Designing a nanobody against an LprI family lysozyme inhibitor

The target, a lysozyme inhibitor LprI family protein from Sphingomonadaceae: MSRRAHVMLVVLVGTFVEPAMGGGVMSPYATERQLRQCLARPANASTAAQVECQAAAGKAYDRRMNLAYAALLRRLSGPAAEKLRVAQRAWLRFRNANSEAGRALFATRQGTIYSPIFAAGQIATVRDRAIVLETQLRILAVDD

The starting nanobody, numbered sequentially along its chain: EVQLVESGGGLVQAGGSLRLSCVASGITFRGSPMAWYRQPPGNERDWVATIGFFSIQYADSVKGRFTVSRDNAKNTLYLQMNSLEPEDTATYYCWDFVDNIWGQGTLVTVSS

The two are predicted to dock like this:
């Protein structure tokens, strides 16, 4: 990680909570691999442990998306940054509509409905956005 | 057009509680990642908490005492602050990740 990346991390949180987050493969799918490994462990067979595996992945994708988005905005000029904000607002509206469509699929279950398939889809939507933003950040970070 | 307005600050005794509100307008509020920050007098702005899609994270100094929540029907983000200490004295700001904007802040003073 460059000194520039360290500064971005300090500004967002003030402290770095997970020191080994960046020690992995440069693969954009490292978090997904960690999730699959977590779910596959015999020690994690219980429903509660499976839920914890999913929660950890969701937390990681929240963080990855927000960090990449903030870093992009810091690197872009005003006009380009505004276009990115427009894109992110549109993505948020899509995510919200997609979530509502998913709930409608379980309309026969009155009230709050939560299923493993619906949860995985919610996580995947944020994962995919994080990866897109991280790819864009890598493009902008090509050394000058 | 896009605004965040904090309220609910004031003077409170140590050990007391306050609930801050951040009302958003002109943004897509539902699901938007948001955060609370605070700026103690004469100091830099410190991160307090972040609410994302799947988790809420807190600074170590406020864990167990502060709780973030939101009400999508009211476009309002809340910060429930319990067991307040004099070190919690600061101007509190909400922040929206998508639009990259701050509110104007609300002052919290905790006296002994």
């Amino acid at each position: 990680m460059s000194r520039r990346a360290h500064v971005m991390l300090v500004v967002l949180v003030g402290t770095f909570v997970e020191p080994a987050m960046g020690g992995g493969v440069m693969s954009p799918y490292a978090t997904e691999r960690q999730l699959r490994q977590c779910l596959a462990r015999p020690a994690n067979a219980s429903t509660a442990a499976q839920v914890e595996c999913q929660a950890a992945a969701g937390k990681a994708y929240d963080r990855r998306m927000n960090l990449a988005y903030a870093a992009l905005l810091r690197r872009l000029s005003g006009p380009a940054a505004e276009k990115l904000r427009v894109a992110q607002r549109a993505w948020l509206r899509f995510r919200n509509a997609n979530s509502e469509a998913g709930r409608a699929l379980f309309a026969t279950r009155q009230g709050t409905i939560y299923s493993p398939i619906f949860a995985a889809g919610q996580i995947a939507t944020v994962r995919d956005r994080a990866i897109v933003l991280e790819t864009q950040l890598r493009i902008l970070a090509v050394d000058d | 057009e896009v605004q965040l307005v904090e309220s609910g600050g004031g003077l409170v005794q140590a050990g007391g509680s306050l609930r801050l509100s951040c009302v958003a307008s002109g943004i897509t509020f539902r699901g938007s990642p948001m955060a609370w920050y605070r700026q103690p007098p004469g100091n830099e702005r410190d991160w307090v908490a972040t609410i994302g899609f799947f988790s809420i994270q807190y600074a170590d100094s406020v864990k167990g005492r502060f709780t973030v929540s939101r009400d999508n029907a009211k476009n309002t983000l809340y910060l429930q602050m319990n067991s307040l200490e004099p070190e919690d004295t600061a101007t509190y700001y909400c922040w929206d990740f998508v639009d990259n904007i701050w509110g104007q802040g609300t002052l919290v003073t905790v006296s002994s």

All structures and binding outcomes here are computed predictions, not measurements.

Should R30G/S32A, in the binder's CDR1, count as a gain? R30 lies against target N96, and S32 only grazes target L92. No, predicted binding falls. G30 keeps a backbone hydrogen bond to N96 but loses the side-chain packing. A32 settles against L92, but the pose shifts and binder T28 loses that same leucine, so the new contact may be merely a trade.

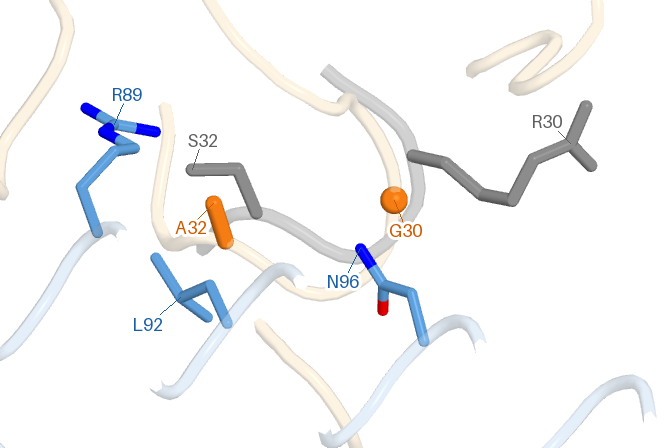
R30G/S32A near target R89, L92 and N96, with old side chains gray, new ones orange and target residues blue. In every panel, a dashed line is a polar contact in that particular model; the discussion ignores those that don't recur across predictions.

Is R30K/G31S/F53Y worth pursuing? Binder R30 touches target N96, G31 skims L92, R95 and N96, and CDR2's F53 nestles among target M65, W91, L92, R95 and V126. No, predicted binding is far worse, with no reliable pose to inspect. A hydroxyl may suit that largely nonpolar pocket poorly, or position 31 may lack room.

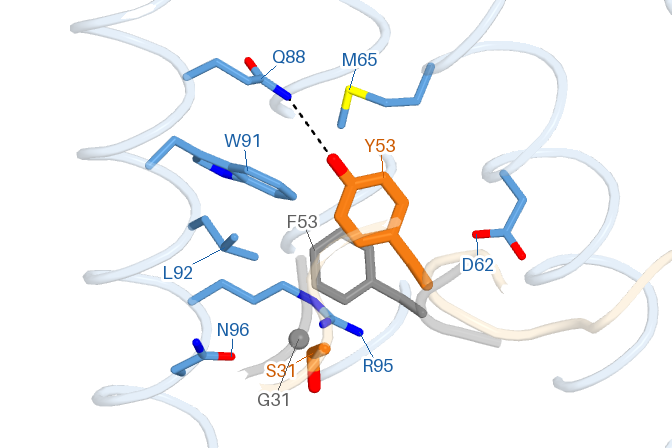
F53Y and G31S near target M65, W91, L92 and R95.

Is F53K/F54W/F97R a gain, a loss or a wash? Binder F53 fills its pocket, F54 rests on target G58, D62, Q122, I123 and V126, and CDR3's F97 meets target N66. It is a large predicted loss, and the complex cannot be placed with confidence. Lysine would put positive charge beside target R95, and tryptophan may be too bulky, but neither is tested alone.

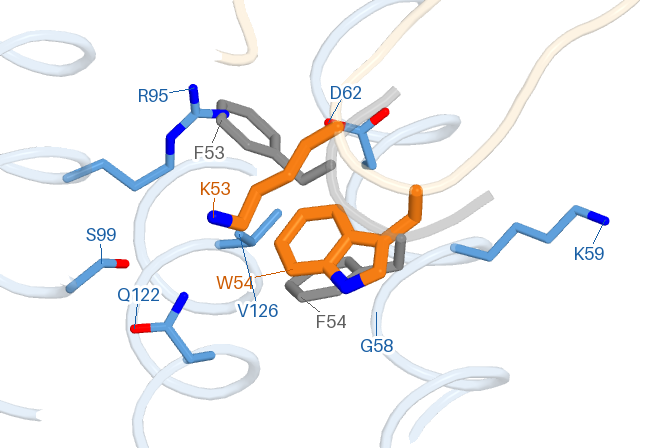
F54W and F53K near target D62, R95, Q122 and V126.

How does binding shift, if at all, with R30E/F97Q/N100E? Binder R30 contacts target N96, F97 contacts N66, and N100 hardly reaches L73 and R85. Predicted binding shifts upward, and this becomes the working design. In an adjusted pose, E30 forms a salt bridge with target R95, while E100 forms one with R85 and leans on L73. Q97 hydrogen-bonds to the target backbone at N66 and packs against Y69. Acids plausibly complement this arginine-rich surface, though the three mutations share the credit.

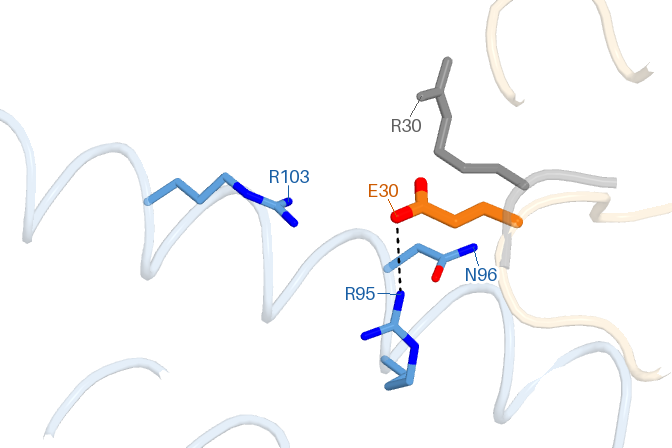
R30E near target R95, N96 and R103.

True or false: F53A/V98T changes binding very little? Binder F53 now touches target R95 and V126, while V98 meets Q88 and makes a backbone hydrogen bond to Y69. False; predicted binding deteriorates. A53 retains only a backbone bond to target D62, and binder E30 loses its salt bridge. T98 keeps valine's contacts and adds target L92. The cost could come from the vacated pocket or from threonine's polar hydroxyl.

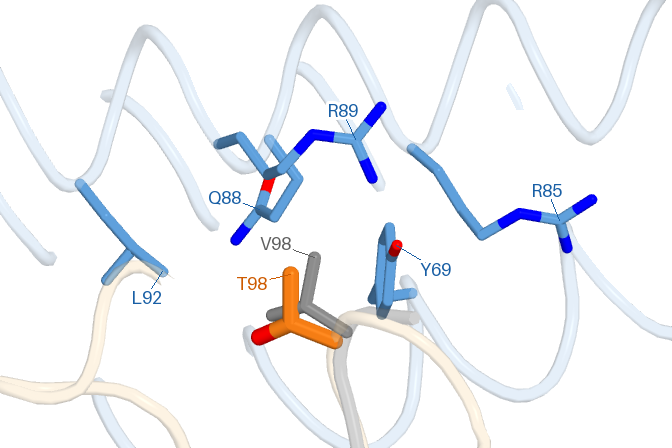
V98T near target Y69, Q88 and L92.

Does T28V/F53A/Q57D gain binding? Binder T28 sits on target L92 and R93, F53 on R95 and V126, and Q57 on R63. Yes, the prediction improves, making this the working design. The pose moves, V28 keeps threonine's partners, and D57 forms a salt bridge with R63. A53 again gives up its packing, and E30 its bridge. The ring at 53 is thus dispensable here, perhaps because the new charge pair or the more hydrophobic valine compensates.

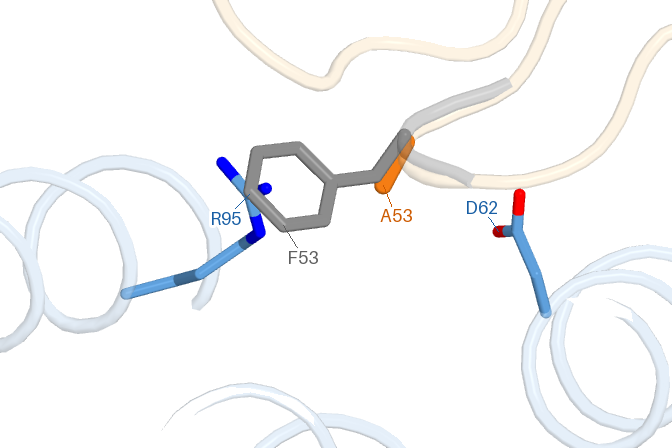
F53A near target D62 and R95, with the old binder laid onto the new pose.

Does G31L/G52Q/F54Q merit pursuing? Binder G31 brushes target L92 and R95, G52 brushes D62 and N66, and F54 covers the patch running from G58 to V126. No, it is predicted to bind far worse, and no dependable pose emerges. Enlarging two glycines may crowd the loops, while glutamine would be a poor substitute for a broad hydrophobic ring.

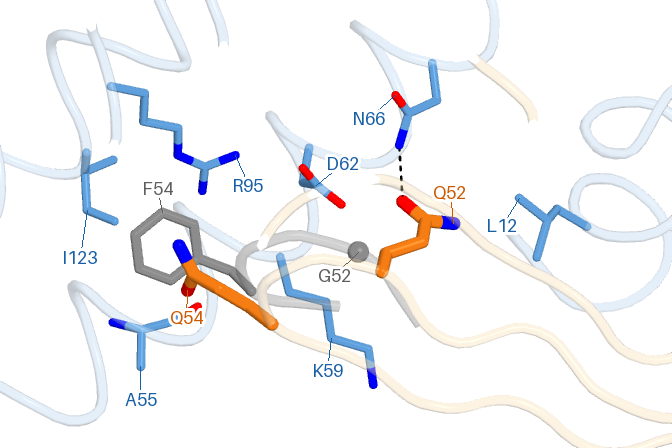
F54Q and G52Q near target K59, D62, N66 and I123.

Gain, loss or wash for G52Q/E100D? Binder G52 lies just off target D62 and N66, and E100 reaches L73 and R85. The prediction is a loss. Q52 hydrogen-bonds to N66, but binder F54 and S55 lose their hydrogen bonds to D62, suggesting a disturbed loop. D100 makes no lasting contact, probably because aspartate is one carbon too short.

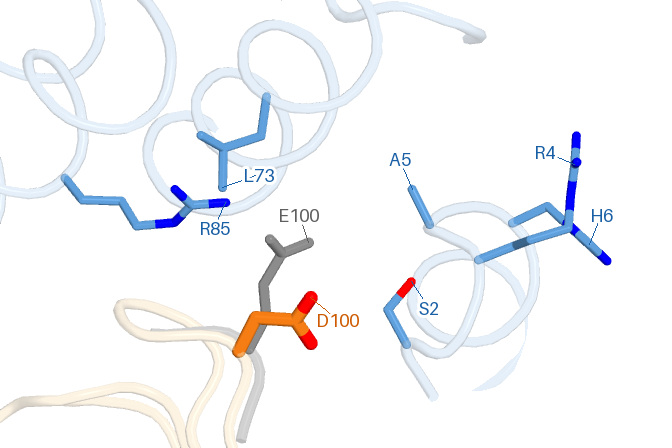
E100D near target L73 and R85.

Which way, if any, does A53F/Q97L move binding? Binder A53 offers only its backbone to target D62, while Q97 bonds to the backbone of N66 and touches Y69. Predicted binding hardly moves, so the working design stays. In a shifted pose, F53 contacts target W91, L92, R95 and V126, and binder E30 regains its bridge. L97 packs against N66 and Y69 but cannot make glutamine's hydrogen bond, so gains and losses may cancel.

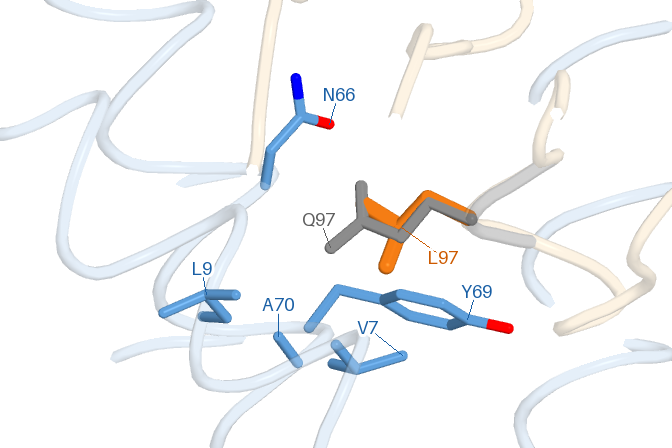
Q97L near target N66, Y69 and A70.

True or false: V28T/A53F/Q97F leaves binding much the same? Binder V28 rests on target L92 and R93, A53 bonds to D62, and Q97 engages N66 and Y69. False; computed binding worsens. F53 refills the pocket, F97 spreads over N66, Y69 and A70, and T28 adds a backbone bond to target R89. These added contacts do not explain the decline, although the hydrogen bond at 97 is again missing.

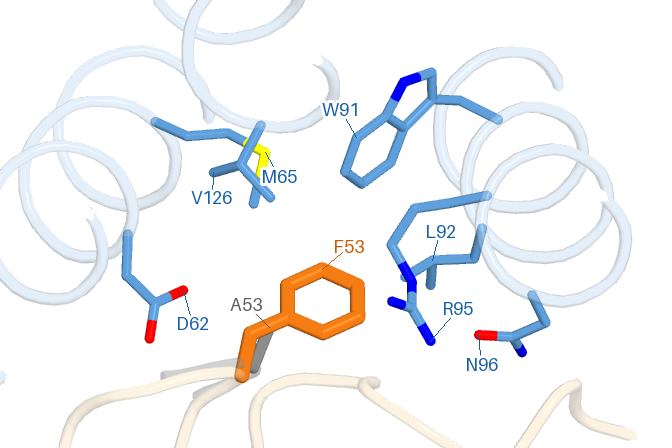
A53F near target M65, W91, L92, R95 and V126.

Should D57E/V98T/E100D be considered a gain? Binder D57 pairs with target R63, V98 meets Y69 and Q88, and E100 pairs with R85. No, it loses predicted binding. E57 touches target F16 instead of R63, D100 again falls out of contact, and T98 again adds L92. Both acid swaps preserve charge yet lose a salt bridge, which suggests that side-chain length matters as well.

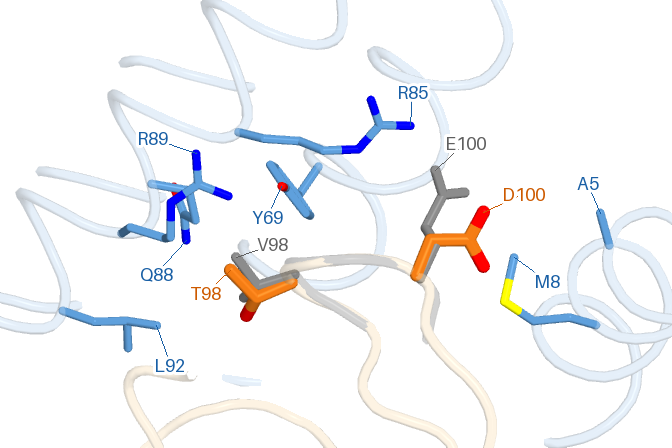
V98T and E100D near target Y69, R85, Q88 and L92.

Is the P33A/A53I variant worth taking further? Binder P33, in CDR1, presses on target N66, and A53 contacts D62 through its backbone alone. Yes, it is predicted to bind better and becomes the working design. I53 keeps the backbone bond and reaches target W91, R95 and V126. A33 draws back from N66, and in the shifted pose binder Q97 packs there while V28 gains target R89. Isoleucine may fill the pocket economically, though removing proline could also help the loops settle.

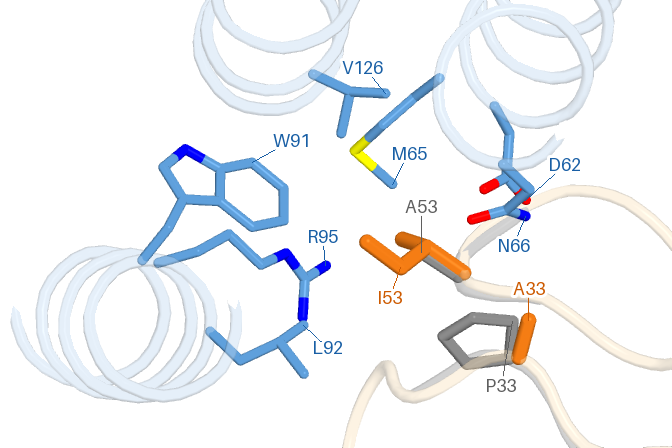
A53I and P33A near target N66, W91, R95 and V126.

Does G31E/V98L/D99V come out as a gain, a loss or a wash? Binder G31 grazes target L92, V98 meets Y69 and Q88, and D99 forms a salt bridge with R89. It is a large computed loss. V99 cannot keep that bridge. E31 pairs with target R95 and L98 adds R89 and L92, but binder V28 loses R89, L92 and R93. The new contacts probably cannot repay a lost charge pair and a rearranged CDR1.

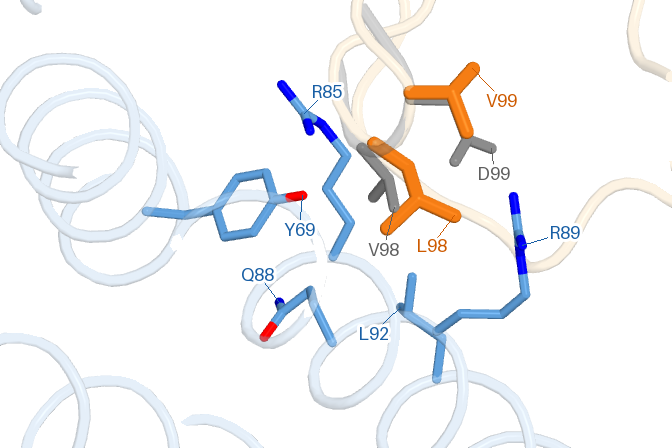
V98L and D99V near target Y69, Q88, R89 and L92.

What happens to binding with G52L/F54L/S55Y? Binder G52 barely meets target D62 and N66, F54 covers its broad patch, and S55 hydrogen-bonds to D62 through both backbone and side chain. Predicted binding shifts downward. L52 touches D62 and R63, but L54 loses target K59 and Q122, Y55 retains only K59, and binder D57 loses its salt bridge. Added bulk on either side of 54 likely spoils the loop's fit.

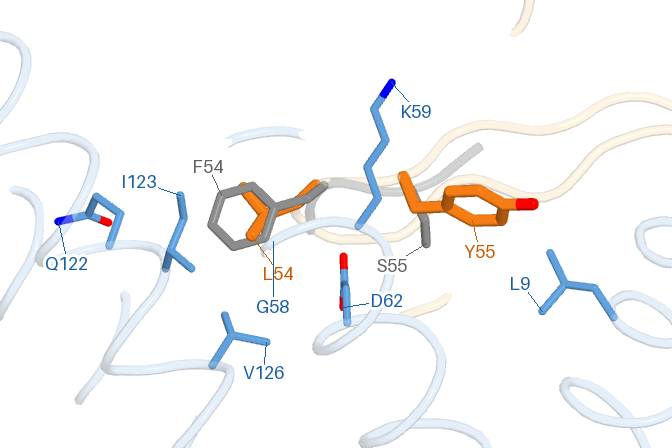
F54L and S55Y near target K59, D62, Q122 and V126.

True or false: S32G/S55G/W95L makes little difference? Binder S32 skims target L92, S55 holds D62 and touches K59 and R63, and binder W95 has no persistent target contact. False; predicted binding declines. G32 and L95 add no contacts, and G55 loses both bonds to D62. As the pose shifts, binder E30 pairs with target R89 and R93 while V28 loses its hold. The missing serine bonds are a plausible cause, though the other mutations may alter the loops' support.

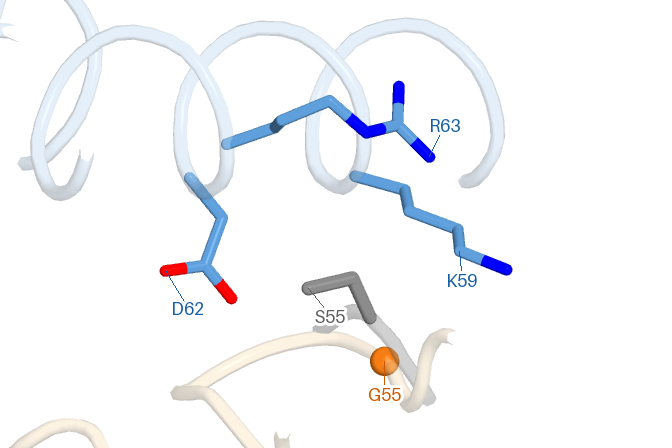
S55G near target K59, D62 and R63.

The best design overall carries T28V/R30E/P33A/F53I/Q57D/F97Q/N100E. It is predicted to bind far better than the start, with a confidently modelled interface, and its sequence is: EVQLVESGGGLVQAGGSLRLSCVASGIVFEGSAMAWYRQPPGNERDWVATIGIFSIDYADSVKGRFTVSRDNAKNTLYLQMNSLEPEDTATYYCWDQVDEIWGQGTLVTVSS

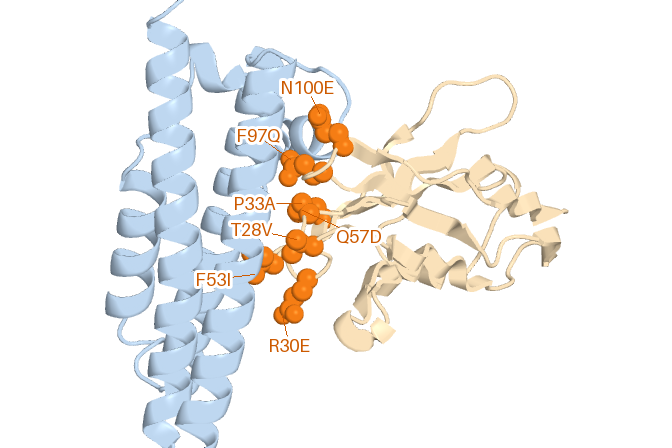
The whole final complex, with the target pale blue, the binder pale orange and side chains that differ from the start as orange spheres.

Against this helical surface, the predictions favor acids that reach the target's arginines: binder E30 to R95, D57 to R63, D99 to R89 and E100 to R85. The shorter acid appears to suit 57, and the longer one 100.

They also favor a CDR2 gathered around target D62, with backbone bonds from binder 53, 54 and 55 and a side-chain bond from S55. Phenylalanine is preferred at 54. Isoleucine serves at 53, beside target W91 and V126, although alanine and phenylalanine can be tolerated. Elsewhere, binder Q97 supplies a hydrogen bond to target N66, V98 sits by Y69 and Q88, V28 covers L92, and framework W47 meets L9 and V13.

The predictions discourage replacing the binder's glycines at 31 and 52, changing F54, S55 or V98, or giving up the acid at 99. Each was tried only alongside other mutations, so these cautions are inferences. Extra contacts alone are a poor guide, especially when they displace established salt bridges or the hydrogen bonds to target D62.